Student: What surface does the binder cover on this target, the sulfur reduction protein DsrE from Nitrospirota?

Target: MKTLFLISSAPDTTEFRTAYRTAREMHADVCLLQSAVYASRGLDDKGLFVMSDDMHLRGIGNEETTATVIDYNRLVDMLTEADKVIGIF

Starting 72-residue minibinder: DKEIIFEFSNRDPSAIQEFFRELLKALPKRKKKSKNKKEKKRLSLLSELLSLISKKISDPDGDIVFIFPRPQ

The predicted pose of the binder on its target:
Amino acid sequence: MKTLFLISSAPDTTEFRTAYRTAREMHADVCLLQSAVYASRGLDDKGLFVMSDDMHLRGIGNEETTATVIDYNRLVDMLTEADKVIGIF
Amino acid sequence: DKEIIFEFSNRDPSAIQEFFRELLKALPKRKKKSKNKKEKKRLSLLSELLSLISKKISDPDGDIVFIFPRPQ
């Protein structure tokens, strides 16, 4: 079963912390969107993806993260490959 | 057979609407780049599902769960 978490909440929220911990326990992929992209600076985990447009809007450079930087075209592919998609907005 | 399960919290309706707007903009471009009929069909079904979900999210009513039927 291939699960993808989409997390939009800021990293200092309960929603983010709970969702990220759950995704790690399930060995699910995580895509950081919107305010969640700030977490990309502090996380060095496998299966972590971050939306380029949201990074750009917030002044985060690609060199500031080890996460895989993606665009929405790649995210579409990830959605079609997943068995379950969980969105935390 | 696989189900595609979408489960969304809807605590920030503007955030989730922005997400669906961007995603729905990307789908036509991805469909044009598709190499085969099965992939195009899957992308079309995804596009229809996301359009339906996007309309329901404009009415904030909490968490939203959809179960997409398996193709036979």

Tutor: It covers the target's last strand, around Val85 to Phe89, and neighbouring helices carrying Asp54, Tyr72 and Val76. All structures and outcomes here are computed, not measured.

Student: Binder Leu23 rests on target Tyr72, Val76 and Leu79, Leu27 on Val76, and Leu43 grazes Thr80. Does L23F+L27F+L43V push affinity up or down?

Tutor: Down, in the prediction. No reliable pose emerges; perhaps the rings crowd the target helix.

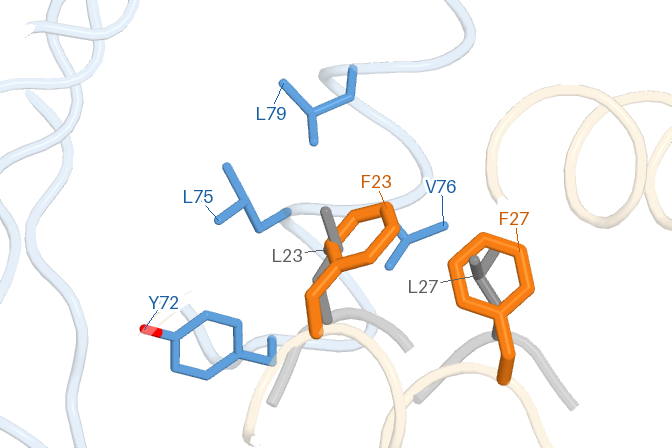
L23F and L27F near target Tyr72, Val76 and Leu79, with old side chains gray, new ones orange and target residues blue. In every panel, a dashed line is a polar contact in that particular model; the text counts only contacts that most of the models share.

Student: Binder Ile5 pairs with the target strand, Ala15's backbone bonds to target Gln34, and Leu23 sits as before. Can I5L+A15L+L23Y out-bind the incumbent?

Tutor: No, it is predicted to fall far short. The pose is again uncertain, and an aromatic at binder position 23 is the shared suspect.

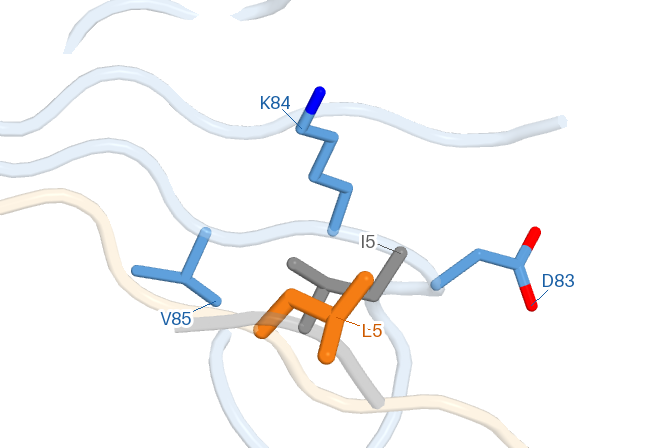
I5L laid onto the earlier pose, beside target Asp83, Lys84 and Val85.

Student: Binder Ala26 touches target Tyr72, Leu27 meets Val76, and Arg30 salt-bridges Asp77. Can I order A26M+L27Y+R30W without losing binding?

Tutor: Yes, predicted binding holds steady. Met26 adds target Asn73 and Trp30 hydrogen-bonds to it, perhaps offsetting the lost bridge and Tyr27's lack of contact. The incumbent stays.

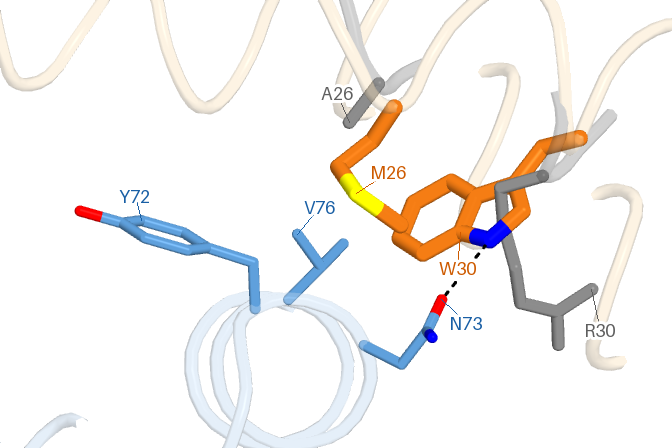
R30W and A26M near target Tyr72, Asn73 and Val76, with the old binder laid onto the new pose.

Student: Binder Arg11 bridges target Glu15, Glu18 lies near like-charged Asp54, and Leu27 touches Val76. Is R11L+E18N+L27V a stronger binder?

Tutor: No, it is modelled as equivalent and isn't kept. The pose shifts, with Val27 still on target Val76. Removing a repulsion may compensate for losing a bridge.

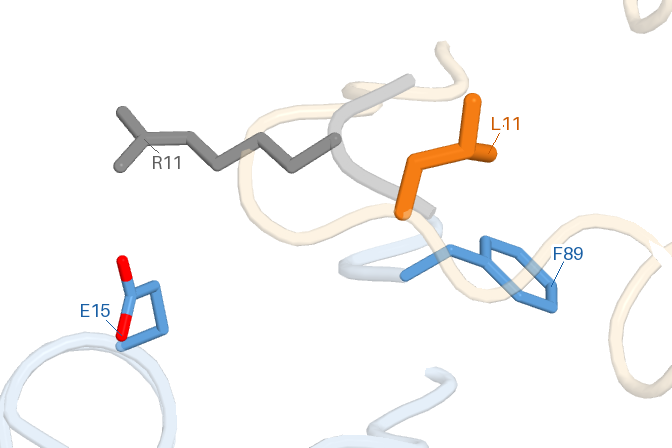
R11L with target Glu15 and Phe89.

Student: Binder Lys2 grazes target Asp83, Ala15 bonds to Gln34, and Glu18 still faces Asp54. Would K2L+A15E+E18R be preferred?

Tutor: Yes, it is predicted to bind better and becomes the incumbent. Leu2 packs on target Asp83, Glu15 bridges Arg58 despite nearby Asp54, and Arg18 bridges Asp54. Matching both charges plausibly helps. The pose also shifts, with binder Glu3 taking over Ile5's strand pairing.

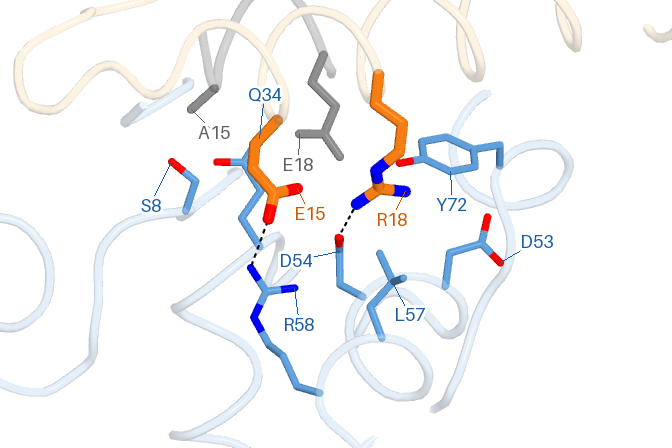
A15E and E18R near target Gln34, Asp54 and Arg58.

Student: Binder Phe8 packs on target Phe89, Arg42 bonds to the backbone of Thr80 and Ala82, and Arg70 bridges Asp83. Which way does F8M+R42E+R70E move affinity?

Tutor: Down, by prediction. Met8 keeps its contact, but both glutamates disengage, probably because backbone carbonyls and an aspartate want positive partners.

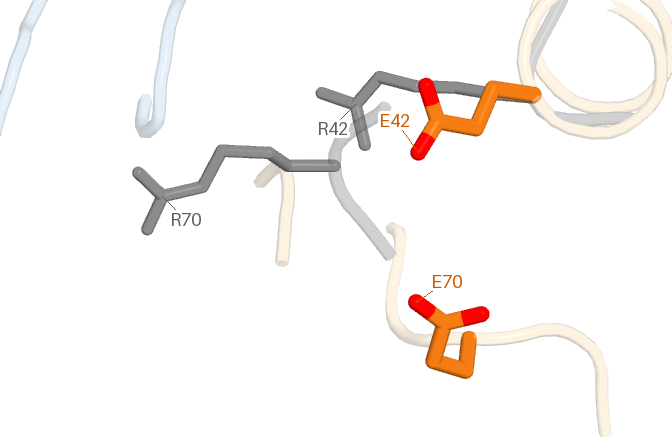
R70E and R42E, with the old binder laid onto the new pose and no target residue close enough to draw.

Student: Binder Ile4 packs on target Val85, Glu15 bridges Arg58, and Leu43 touches Thr80. Can I4K+E15Q+L43W beat the incumbent?

Tutor: No, it falls short computationally. Lys4 finds target backbone and Gln15 bonds to Gln34, but the bridge goes, Trp43 lacks steady contact, and binder Glu3 unpairs as the pose shifts. Those losses may outweigh the gains.

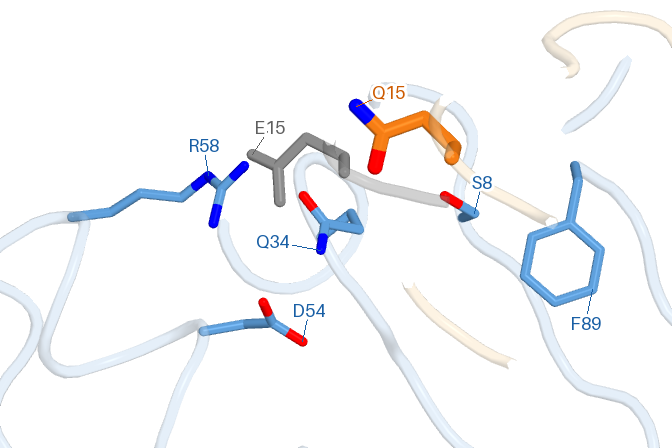
E15Q near target Gln34, Asp54 and Arg58.

Student: With binder Phe8 on target Phe89, Glu15 on Arg58 and Leu27 on Val76, is F8I+E15K+L27V safe to order?

Tutor: No, predicted binding drops. Ile8 and Val27 keep their partners, but Lys15 cannot bridge an arginine, which is the likeliest cost.

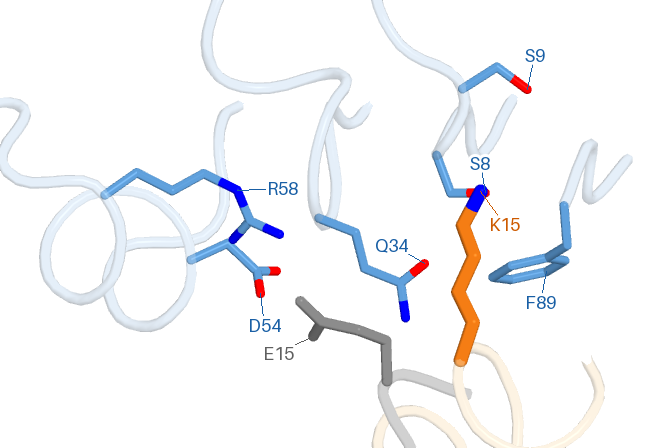
E15K near target Gln34, Asp54 and Arg58.

Student: Binder Arg18 bridges target Asp54, Arg42 holds target backbone, and Leu43 touches Thr80. Is R18N+R42Y+L43I stronger?

Tutor: No, it is predicted to be weaker. Asn18 loses contact, Tyr42 merely packs on target Thr80, and Ile43 hardly reaches it. The arginines' polar bonds are probably missed.

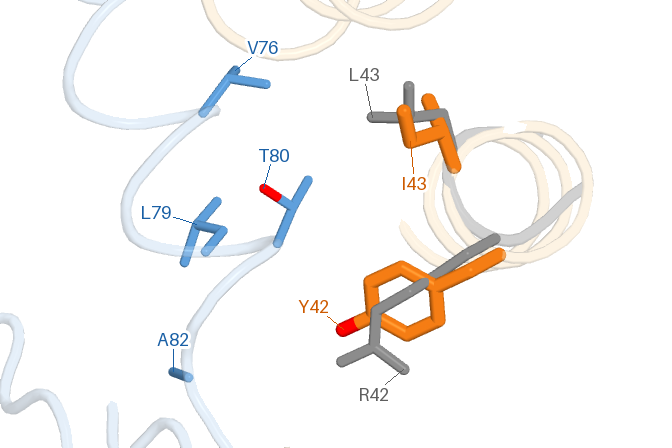
R42Y and L43I near target Leu79, Thr80 and Ala82.

Student: Binder Leu2 packs on target Asp83, Glu3 bridges Lys84, and Ile16 brushes Phe89. Would L2A+E3K+I16M be preferred?

Tutor: No, the prediction favors the incumbent. Met16 packs on target Phe89, but Ala2 barely makes contact. Lys3 keeps the backbone pairing while losing target Lys84, plausibly through repulsion.

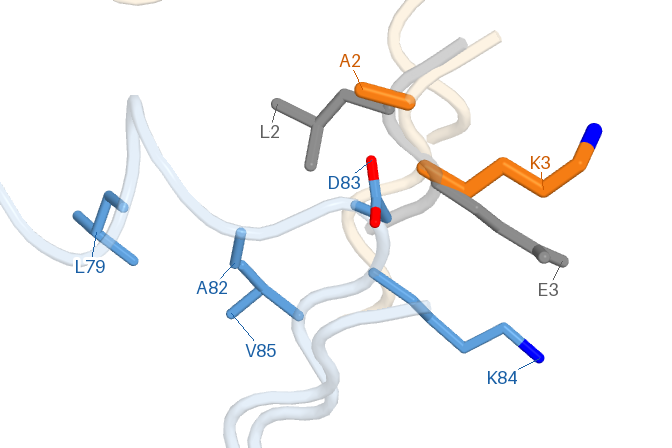
E3K and L2A near target Asp83, Lys84 and Val85.

Student: Binder Phe8 meets target Phe89, Arg30 bridges Asp77, and Pro71 has no stable partner. What's your opinion of F8I+R30K+P71V: up or down?

Tutor: Predicted affinity goes down. Ile8 and Lys30 preserve those contacts, and Val71 adds none. Binder Arg70 loses target Asp83, but the contacts give no clear explanation.

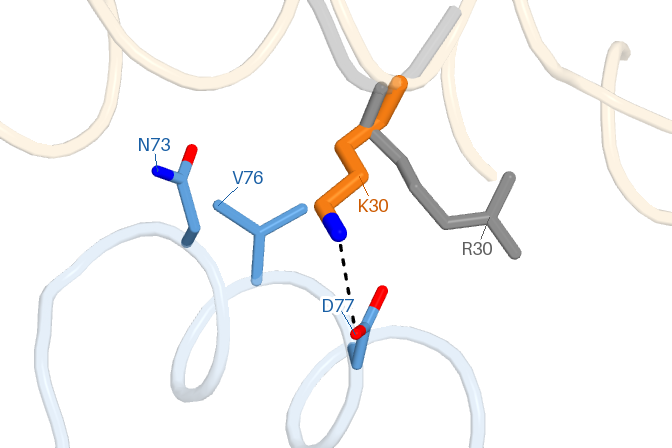
R30K near target Asn73, Val76 and Asp77.

Student: Binder Ile4 packs on target Val85, Asn10 pairs with Phe89's backbone, and Arg42 bonds to Thr80 and Ala82. Can I4E+N10A+R42F out-bind the incumbent?

Tutor: No, it falls far short in the prediction, with no trustworthy pose. A charge against valine and a ring unable to donate hydrogen bonds could both hurt.

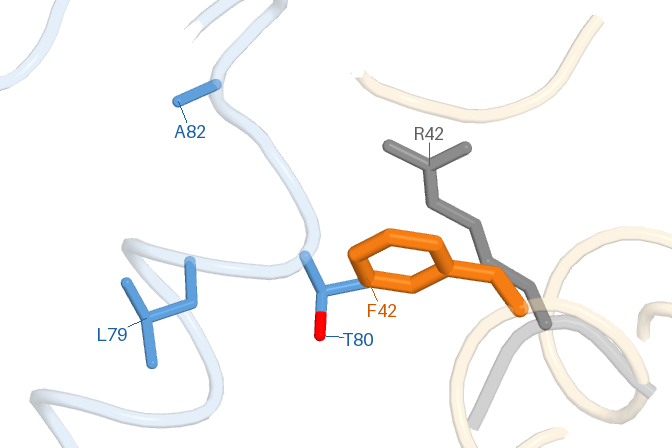
R42F near target Leu79, Thr80 and Ala82.

Student: Binder Glu3 bridges target Lys84, Phe8 touches Phe89, and Pro71 is free. Can I order E3S+F8Y+P71I without worry?

Tutor: No, binding is expected to drop. Ser3 stays paired, Tyr8 stays packed and Ile71 is free, but the bridges to target Lys84 and Asp83 disappear, possibly explaining it.

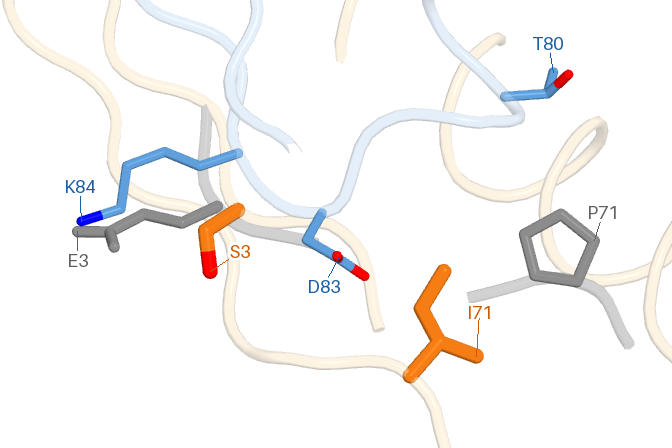
E3S and P71I near target Thr80, Asp83 and Lys84.

Student: Binder Asp1 grazes target Asp83, Leu2 packs on it, and Ile16 brushes Phe89. Is D1S+L2F+I16L stronger?

Tutor: Yes, it is predicted stronger and becomes the incumbent. Ser1 and Phe2 touch only lightly. Leu16 and binder Phe20 pack on target Phe89, and binder Arg42 replaces Arg70 in bridging Asp83. Better burial of that ring may help, as may removing an acid near Asp83.

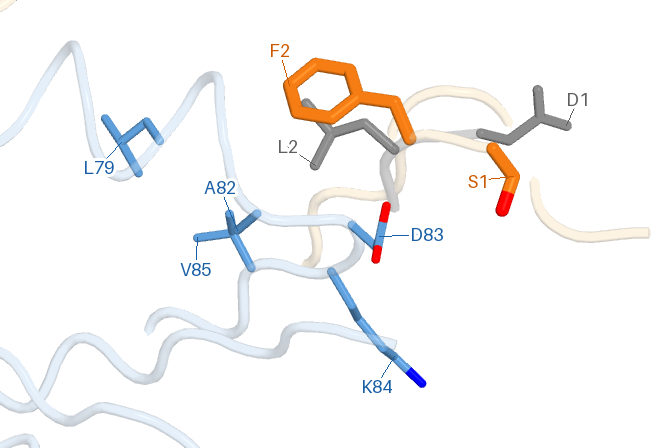
L2F and D1S near target Leu79, Ala82 and Asp83.

Student: Binder Phe2 skims target Asp83, Phe8 packs on Phe89, and Lys41 has no steady partner. Would F2L+F8I+K41R be preferred?

Tutor: Yes, predicted binding improves, so it takes over. Leu2 touches lightly, Ile8 keeps target Phe89, and Arg41 stays free. The gain may be indirect: binder Phe6 reaches target Ile86, Arg18 bridges Asp53, and Arg42 bonds to Leu79's backbone, though other contacts go. F8I also appears in losing rounds, so it earns no separate credit.

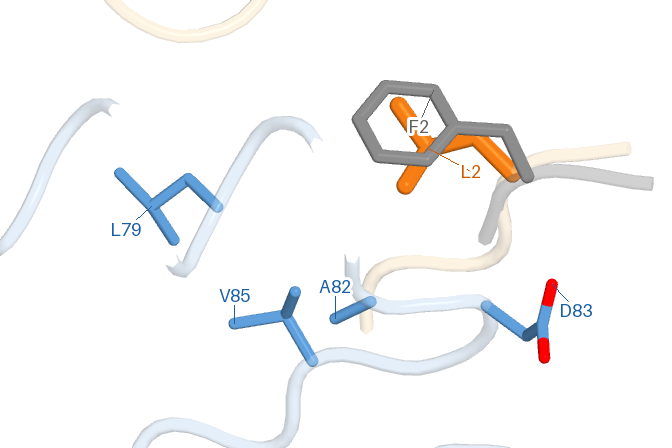
F2L near target Ala82, Asp83 and Val85.

Student: Binder Phe6 packs on target Leu6, Val85, Ile86, Gly87 and Phe89, Glu15 bridges Arg58, and Glu22 touches Tyr72. Does F6M+E15D+E22K raise or lower affinity?

Tutor: It lowers predicted affinity sharply. Met6 retains only target Gly87 and Phe89, and Asp15 loses Arg58, perhaps being too short. Lys22 bridges target Asp53, but binder Arg18 lets go of it. Lost packing probably contributes.

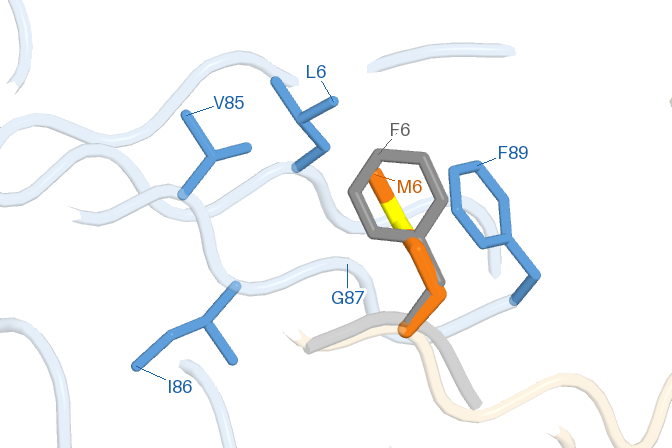
F6M against target Leu6, Val85, Ile86, Gly87 and Phe89.

Student: Which design is best overall, and what does this target want?

Tutor: The best carries D1S+K2L+F8I+A15E+I16L+E18R+K41R. It is predicted to bind far better than the start, with a confidently modelled interface.

Its sequence: SLEIIFEISNRDPSELQRFFRELLKALPKRKKKSKNKKEKRRLSLLSELLSLISKKISDPDGDIVFIFPRPQ

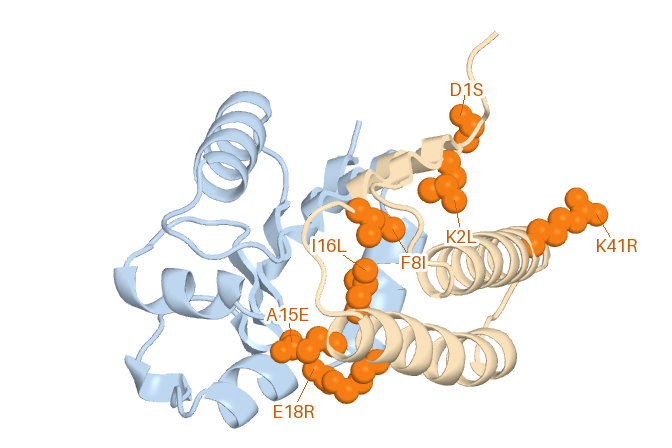
The final complex, with target pale blue, binder pale orange and changed side chains as orange spheres.

Tutor: The predictions favor a binder strand whose Glu3, Ile5, Glu7 and Ser9 pair backbones with the target from Asp83 to Phe89. They favor hydrophobic cover: binder Phe6, Ile8, Leu16 and Phe19 around target Phe89, and Leu23, Leu27 and Leu46 along the helix bearing Val76 and Leu79. Around that, they favor binder Glu15 for target Arg58, Arg18 for Asp53 or Asp54, and Arg42 for the backbone near Thr80.

Mutations come in groups, so individual blame is tentative. On the binder, the predictions discourage aromatics at 23, charges at 4, and replacing Phe6, Glu15 or Arg42.